# Designing a nanobody against ribosomal protein bL21

The target is bacterial large ribosomal subunit protein bL21: MYAVIETGGKQYRVSPGDTIVVETLAGDAGAAVEFDKVLAIGKDDGELVVGKDVAGAKVKGSIKGHDRAPKILVFKFKRKKQYKKTIGHRQNQTSVTIAEILA

The starting nanobody, numbered sequentially along its chain: QVQLQESGGGLVQAGGSLRLSCAVSGSSSLPDLMGWYRQAPGKQREFVASIFSSGITDYRDSVKGRFTISRDNAKNTVYLQMNSLKPEDTAVYYCNAVDFSSSSAADVDKYWGQGTQVTVSS

Co-folded model of the target and the binder:
């Protein structure tokens, strides 16, 4: 059994026990989280369920931790041609462990 | 309105291959979820394969490794490549599309094609 959820404008295929990396969520490591935008549920019998049949479905998990996305290299140039400065930039993200799919 | 037109069905011997196409019209882009279902005579319609706009795919276990779903967003077309066909794959194959609303996943529009016959002889 799996679900396809949408969070942070992205889609994730998830099953119980999976860890996914999503856009930053509020909460400390171990905090409960709930995803209520469930697009589809794939059942073990091979049935794919969408629309009204997934109404009220939820995916529960817990925050594993927060981290920054891989470094993005950004170049800046100053009017003084004596130096070139490179600035590293990272975006925040949250790791979530999936606990259960409530259909 | 979104309209789906299947093509590429026909008669093929066991072990052969077919490629089904599903052309989508009435929309500027492919719907978020595209899929293939099939129905053999006297049986219920069953899921075959699906593909999301993100590239997430799924397959019925009996077709895994033999069938491949793909989408061509530039041509607004979804394909089902069917290899190593078996007589039990004989069915009418339907293209399916699902549009999700921005506010609720439960409030979706579903569209079906008219189907294309696939017959696999032994």
């Amino acid at each position: 059994m799996y679900a396809v959820i949408e969070t942070g404008g992205k889609q994730y295929r998830v099953s119980p026990g999976d860890t996914i990396v999503v856009e930053t969520l509020a909460g400390d490591a171990g905090a409960a989280v709930e995803f209520d935008k469930v697009l589809a549920i794939g059942k073990d019998d091979g049935e794919l369920v969408v629309g009204k049949d997934v109404a009220g479905a939820k995916v529960k998990g817990s925050i594993k931790g927060h981290d920054r996305a891989p470094k993005i290299l950004v170049f800046k140039f100053k009017r003084k041609k004596q130096y070139k400065k490179t600035i590293g930039h990272r975006q925040n993200q949250t790791s979530v462990t999936i606990a259960e799919i409530l259909a | 309105q979104v309209q789906l037109q299947e093509s590429g069905g026909g008669l093929v011997q066991a072990g052969g291959s077919l490629r089904l196409s599903c052309a989508v019209s009435g929309s500027s882009s492919l719907p978020d979820l595209m899929g293939w279902y099939r129905q053999a005579p006297g049986k219920q319609r069953e899921f075959v394969a699906s593909i999301f706009s993100s590239g997430i795919t799924d397959y019925r276990d009996s077709v895994k490794g033999r069938f491949t779903i793909s989408r061509d967003n530039a041509k607004n077309t979804v394909y089902l490549q069917m290899n190593s066909l078996k007589p039990e794959d004989t069915a009418v194959y339907y293209c399916n599309a699902v549009d999700f609303s921005s506010s609720s996943a439960a409030d979706v529009d579903k569209y079906w094609g008219q189907g294309t016959q696939v017959t696999v002889s032994s």

All structures and binding effects here are computed rather than measured, and they may be mistaken.

## 1. S53Y+S101Y

What will S53Y+S101Y do to target engagement? Probably strengthen it, so this candidate becomes the running best. The starting nanobody has no dependable placement on the target. Now its Tyr53, in CDR2, rests against the target's Gln11, while Tyr101 in CDR3 finds no lasting partner. A ring offers more packing surface than serine, but neither substitution can take the credit alone.

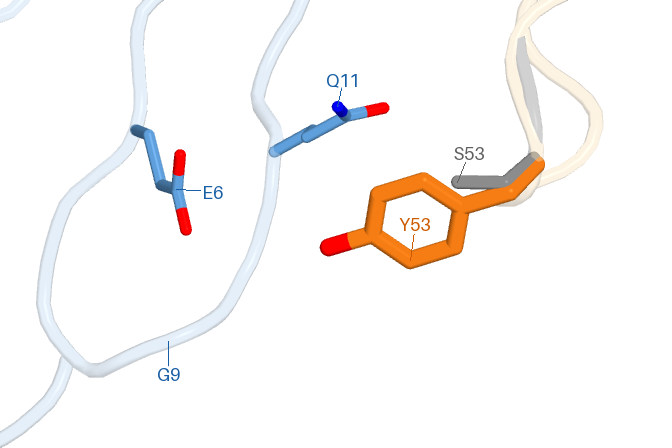
S53Y near the target's Glu6, Gly9 and Gln11, with the old side chain gray, the new one orange and target residues blue. Dashes in these pictures mark polar contacts in a single prediction; the text counts only contacts that most of the models share.

## 2. L33F

Is L33F bad news for binding? Yes, predicted binding suffers badly, and the running best stands. Leu33 in CDR1 lies against the target's Leu48, but with phenylalanine the complex has no reliable arrangement. Both side chains are hydrophobic, so perhaps this particular interface cannot accommodate the larger shape.

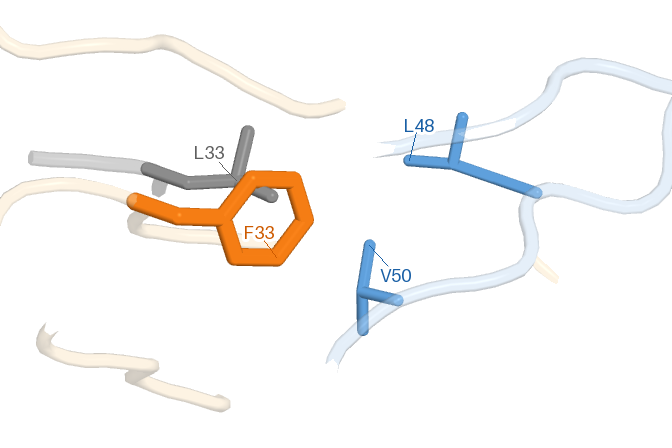
L33F near the target's Leu48 and Val50.

## 3. Y53K

Would you call Y53K a favourable change? No, it is predicted to be strongly unfavourable, and tyrosine stays. Replacing the ring that meets the target's Gln11 with a flexible, positive chain leaves the nanobody without a trustworthy placement. At this stage, the interface may depend on that flat surface.

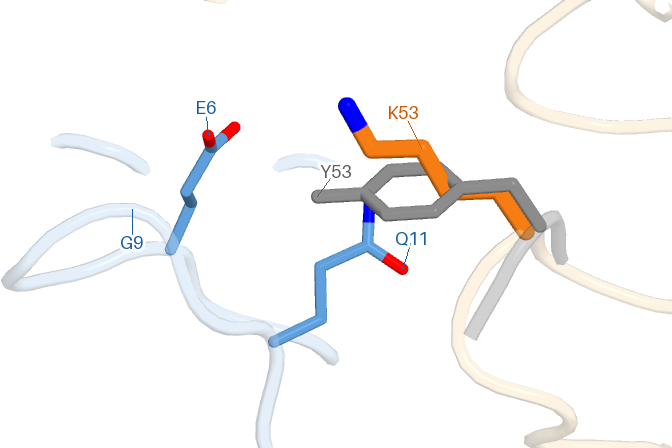
Y53K near the target's Glu6, Gly9 and Gln11.

## 4. Y53T

Does the Y53T candidate bind less or more avidly than the running best? Far less, by prediction, so it is dropped. Threonine retains a hydroxyl, yet the placement again becomes uncertain. A short, uncharged side chain fares as poorly as lysine, which suggests that losing the ring against the target's Gln11 is the shared problem.

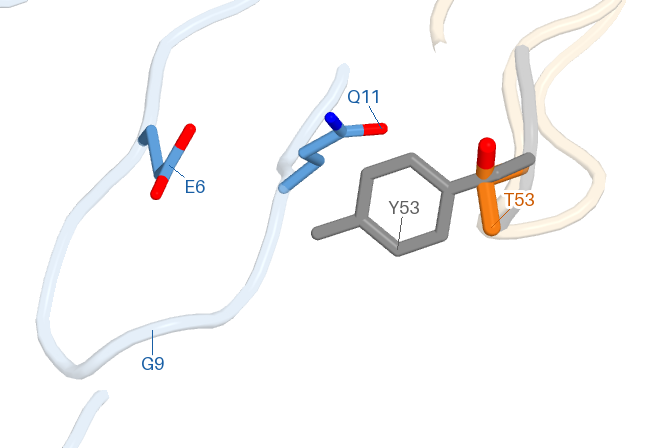
Y53T near the target's Glu6, Gly9 and Gln11.

## 5. D58I+A105N

What do you expect from D58I+A105N? Probably stronger engagement, and both substitutions are kept. Asp58 in CDR2 touches and hydrogen-bonds to the target's Tyr2, and forms a salt bridge with its Arg13. Ile58 simply packs against both, while CDR3 position 105 has no steady partner before or after.

The neighbours shift too. The nanobody's Phe47 gains a backbone hydrogen bond to the target's Glu47, and Tyr53 bonds to its Glu6. Against that, the nanobody's Ile56 and Thr57 lose contacts, and its Glu46 approaches the like-charged Glu47. Hydrophobic packing may suit this spot, though the two substitutions cannot be separated.

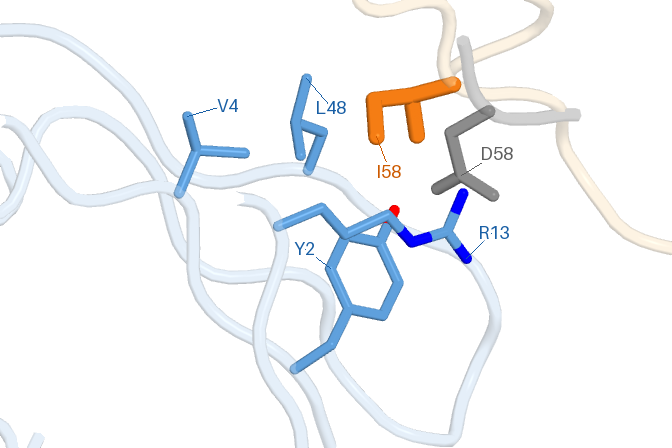
D58I near the target's Tyr2, Val4, Arg13 and Leu48.

## 6. F52L+I58W

Does F52L+I58W spell trouble? Yes, predicted binding falls sharply, and neither substitution is kept. In CDR2, Phe52 sits against the target's Val4, Gln11 and Leu39, and Ile58 against its Tyr2 and Arg13. The candidate has no credible docking arrangement. Leucine may fill too little space, tryptophan too much, or both.

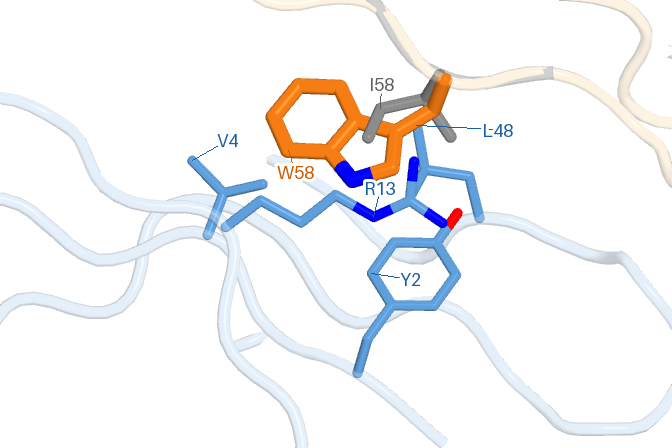
I58W near the target's Tyr2, Val4, Arg13 and Leu48, with the variant laid onto the earlier design's pose.

## 7. V108S

Is V108S a change for the better? Yes, it is predicted to be favourable, giving a new running best. Neither valine nor serine at this CDR3 position holds on to the target. However, the nanobody's Phe100 now meets the target's Gly51, and Ser103 gains a backbone hydrogen bond to its Lys52. The effect looks indirect, perhaps through a change in loop shape.

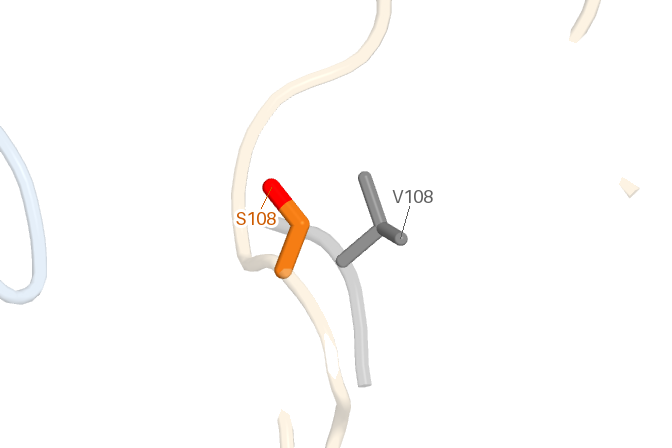
V108S, with no target residue close enough to be drawn.

## 8. S103T

Will S103T bind more avidly or less? About equally, by prediction, so serine stays. The backbone hydrogen bond between this CDR3 position and the target's Lys52 disappears, and threonine makes no lasting contact in its place. That bond apparently contributes little.

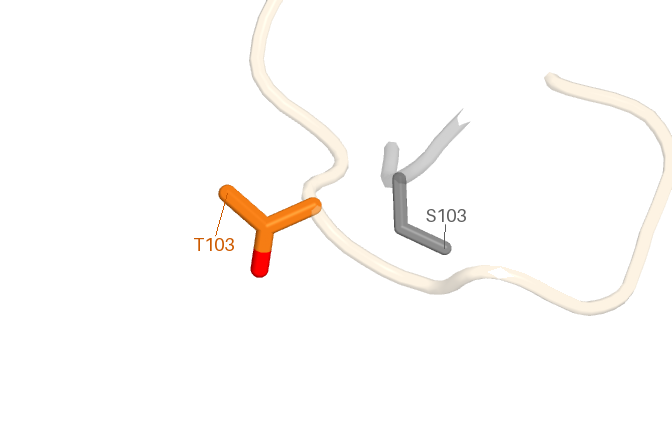
S103T, with no target residue close enough to be drawn.

## 9. L33F

What follows from L33F in the present running best? Probably stronger engagement, and it is carried forward. Leu33 now touches only the target's Val50, whereas Phe33 spans Leu48 and Val50. The nanobody's Tyr37 also gains a hydrogen bond to the target's Leu48 backbone, Phe52 reaches its Ala40, and Phe100 its Val50.

This same substitution fares badly in candidate 2. The intervening changes may have repositioned the nanobody so that a ring fits this hydrophobic patch.

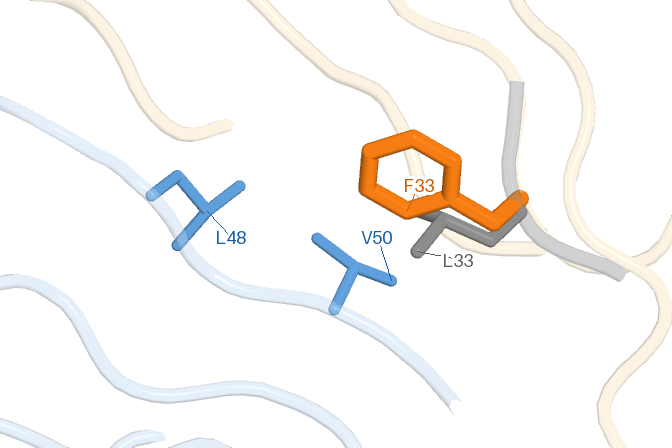
L33F beside the target's Leu48 and Val50.

## 10. Y101R

Is Y101R bad news? No, the prediction is neutral, and tyrosine remains. By now the nanobody's Tyr101 hydrogen-bonds to the target's Glu6. Arginine could in principle pair with that acid, but it forms no stable contact. The tyrosine's bond seems dispensable.

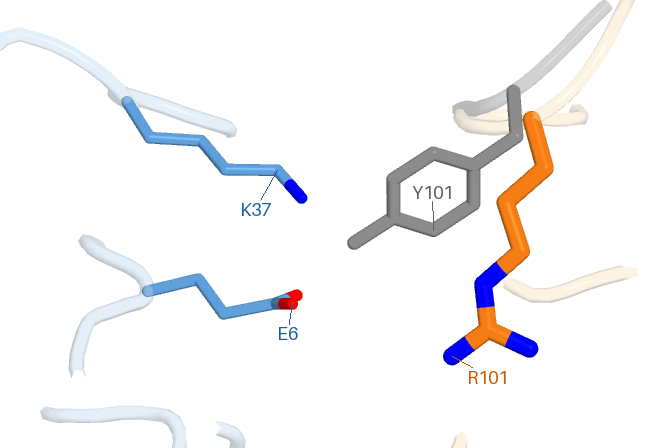
Y101R near the target's Glu6 and Lys37.

## 11. F33I+D109L

Does F33I+D109L favour binding? No, it is predicted to be very unfavourable and is discarded. Ile33 keeps the target's Val50 but trades Leu48 for Leu39. In CDR3, Asp109 lies against the target's Lys52 and hydrogen-bonds to its backbone, while leucine does neither.

The nanobody's Asn105 finds the target's Val38 and Val54, but its Phe52, Phe100 and Tyr101 each lose a contact. Either substitution could be behind this rearrangement.

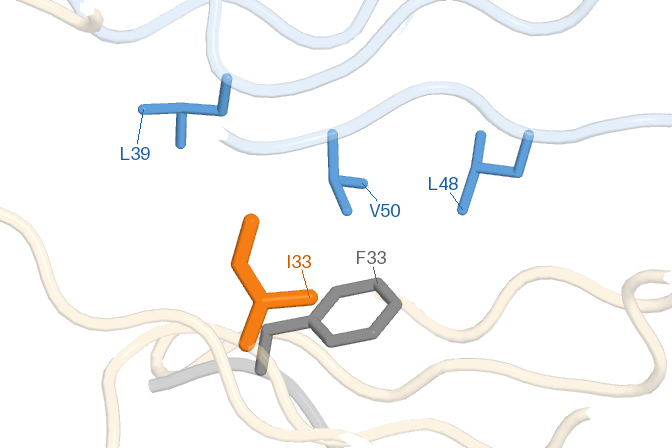
F33I near the target's Leu39, Leu48 and Val50.

## 12. Y53E+A106T

How avidly does Y53E+A106T bind beside the running best? About equally, as modelled, so it is not adopted. Glu53 gives up the tyrosine's contact with the target's Gln11. In CDR3, Thr106 only grazes the target's Lys52, where alanine makes a backbone hydrogen bond. The nanobody's Tyr101 newly leans on the target's Glu6.

Why is losing Tyr53 tolerable now? The contacts do not settle it, but a more developed interface may rely less on that ring, or Thr106 may compensate.

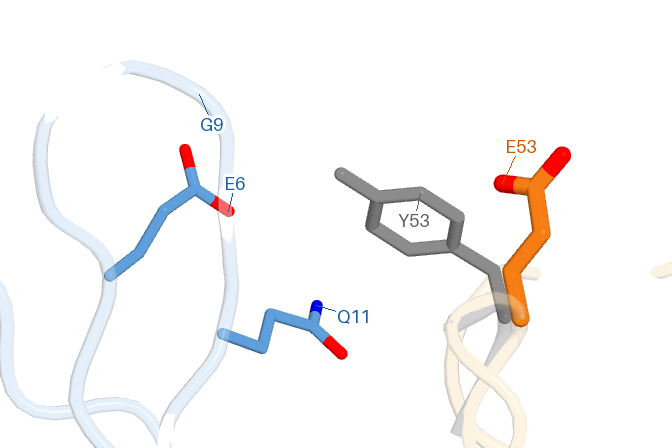
Y53E near the target's Glu6, Gly9 and Gln11.

## 13. F52R

What is your forecast for F52R? Probably much weaker engagement, so phenylalanine stays. The nanobody's Phe52 nestles against the target's Val4, Gln11 and Ala40, and with arginine no convincing placement emerges. This largely nonpolar surface is likely a poor home for a charge.

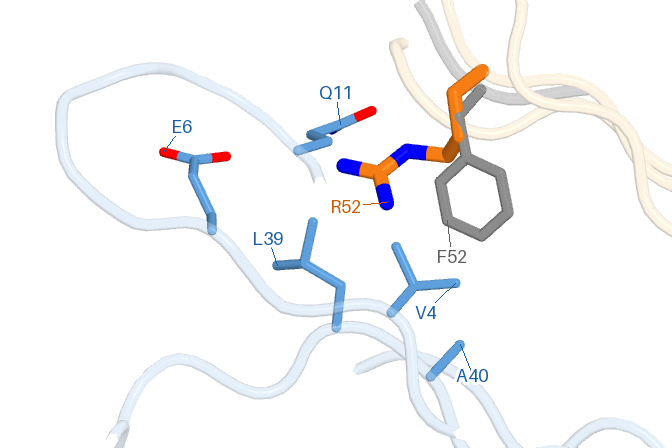
F52R near the target's Val4, Glu6, Gln11, Leu39 and Ala40, with the variant laid onto the earlier design's pose.

## 14. F52V

Is F52V bad for binding? Yes, a large loss is predicted, and the running best holds. Valine keeps none of the ring's contacts. The nanobody's Ser54 also stops packing against the target's Gln11, and Phe100 leaves its Val50. Taken with the arginine and leucine candidates, this suggests that position 52 needs aromatic size and shape as well as hydrophobicity.

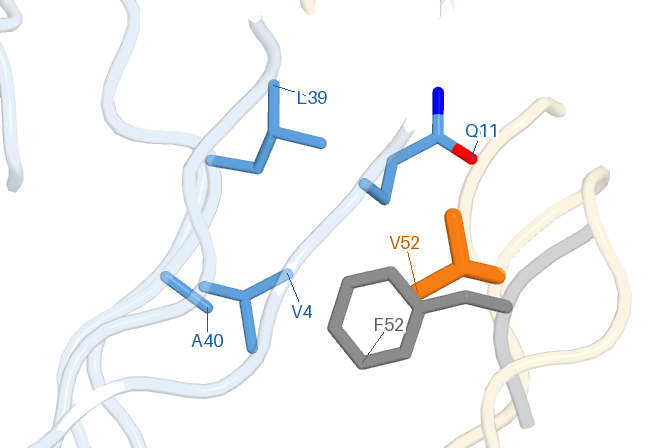
F52V near the target's Val4, Gln11, Leu39 and Ala40.

## 15. S54G

Would you judge S54G favourable? Yes, the prediction favours it, and it becomes the running best. Ser54 in CDR2 touches and hydrogen-bonds to the target's Gln11. Gly54 makes a backbone hydrogen bond to that residue, and the nanobody's Phe52 loses touch with it. Added contact cannot explain the gain, but glycine may let the loop turn more comfortably.

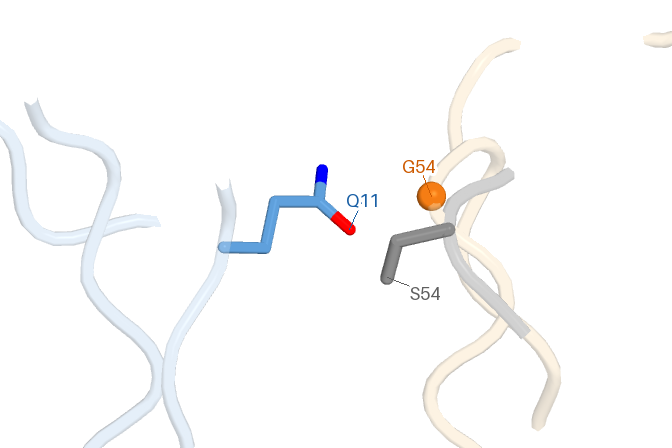
S54G beside the target's Gln11.

## 16. D109T

Does D109T bind less or more avidly than the running best? Less, by prediction, so aspartate stays. Threonine loses both the packing against the target's Lys52 and the hydrogen bond to its backbone. The nanobody's Ser108 takes over that bond and touches the target's Gly51, while Tyr101 leaves its Lys37. As leucine also loses these contacts, the carboxylate seems well suited here.

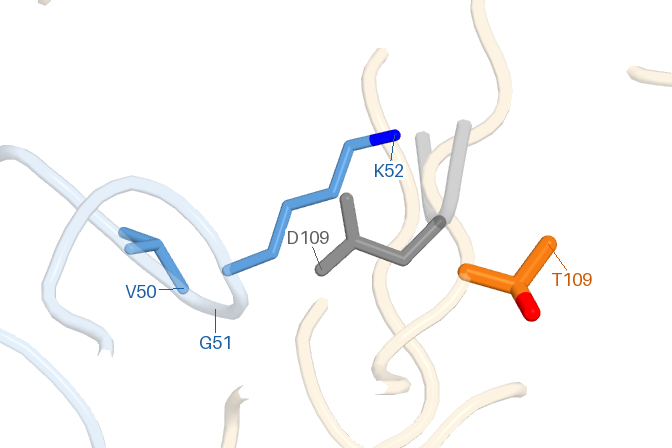
D109T near the target's Val50, Gly51 and Lys52.

## 17. I58N

What will I58N do to engagement? Probably weaken it, and isoleucine is retained. Asn58 still rests on the target's Tyr2 and adds a hydrogen bond to its Arg13, which the nanobody's Ile56 now touches too. The extra contacts do not account for the decline. Covering Tyr2 with a nonpolar side chain may be worth more than a bond that competes with water.

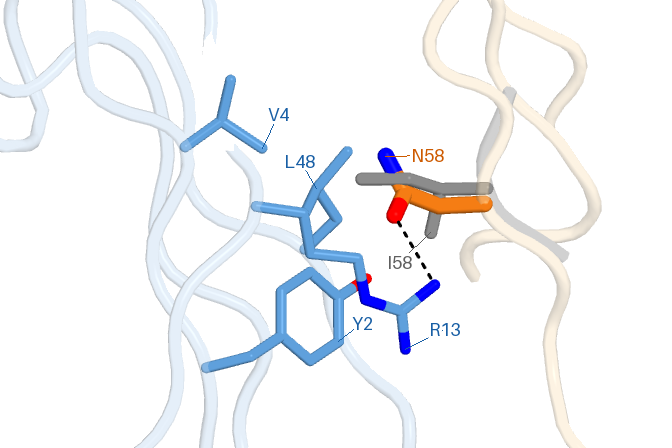
I58N near the target's Tyr2, Val4, Arg13 and Leu48.

## 18. S50Y

Is S50Y bad news for binding? Yes, predicted binding drops steeply, and serine stays. Ser50 in CDR2 only brushes the target's Leu48, whereas tyrosine presses against its Leu48 and Val50. But the nanobody's Phe33 loses both of those residues and shifts to Leu39, and Tyr37 loses its bond to the Leu48 backbone. Although Asp109 gains contact with the target's Gly51, the new ring seems to crowd out better interactions.

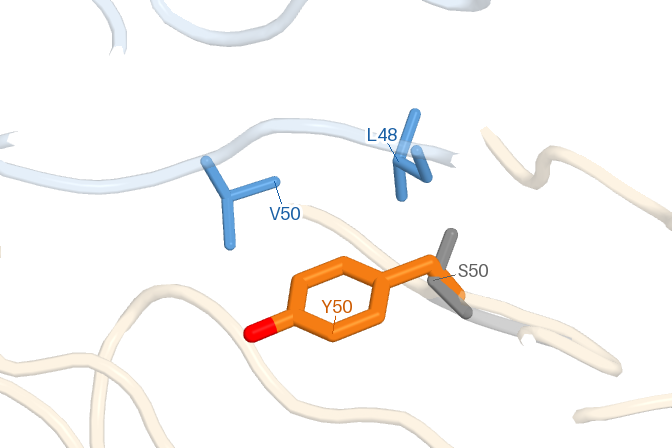
S50Y near the target's Leu48 and Val50.

## What this target wants

The overall best is candidate 15, which carries L33F+S53Y+S54G+D58I+S101Y+A105N+V108S. It is predicted to bind far better than the start, with a confidently modelled interface.

Its sequence is: QVQLQESGGGLVQAGGSLRLSCAVSGSSSLPDFMGWYRQAPGKQREFVASIFYGGITIYRDSVKGRFTISRDNAKNTVYLQMNSLKPEDTAVYYCNAVDFYSSSNADSDKYWGQGTQVTVSS

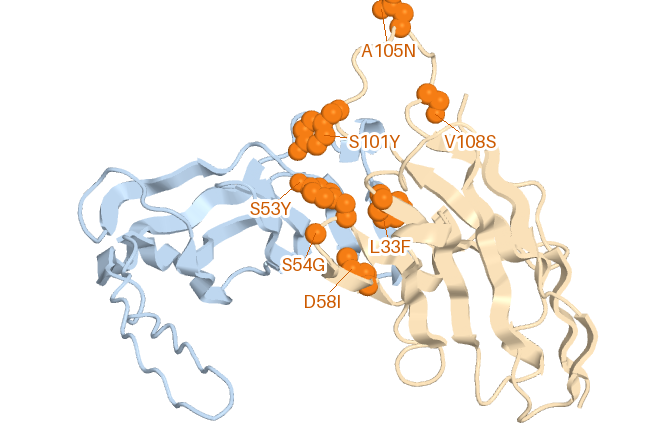
The final complex, with the target pale blue, the nanobody pale orange and side chains that differ from the start as orange spheres.

The predictions favour aromatic cover for the target's hydrophobic strand residues. The nanobody's Phe52 lies on Val4, Leu39 and Ala40, and tolerates no replacement tried. Once the surrounding interface is established, its Phe33 suits Leu48 and Val50, with Phe100 also covering Val50. Position 58 prefers a moderately sized hydrophobic side chain against the target's Tyr2.

Polar contacts complete the modelled interface. The nanobody's Tyr37, Asp109 and Lys110 bond to the target's backbone at Leu48, Lys52 and Val50 respectively, and its Arg60 and Lys110 form salt bridges with Glu47 and Asp53. Of these, only Asp109 is varied, and aspartate is preferred. The predictions also favour glycine at nanobody position 54 and serine at 108, probably for loop shape. Tyr53 matters early but seems less critical later, and positions 101 and 103 allow some latitude.

The predictions argue against shrinking or charging position 52, putting a bulky ring at 50, and trading nonpolar packing at 58 for a hydrogen bond. A new contact may cost more than it brings, and a substitution that fails in one background may help in another.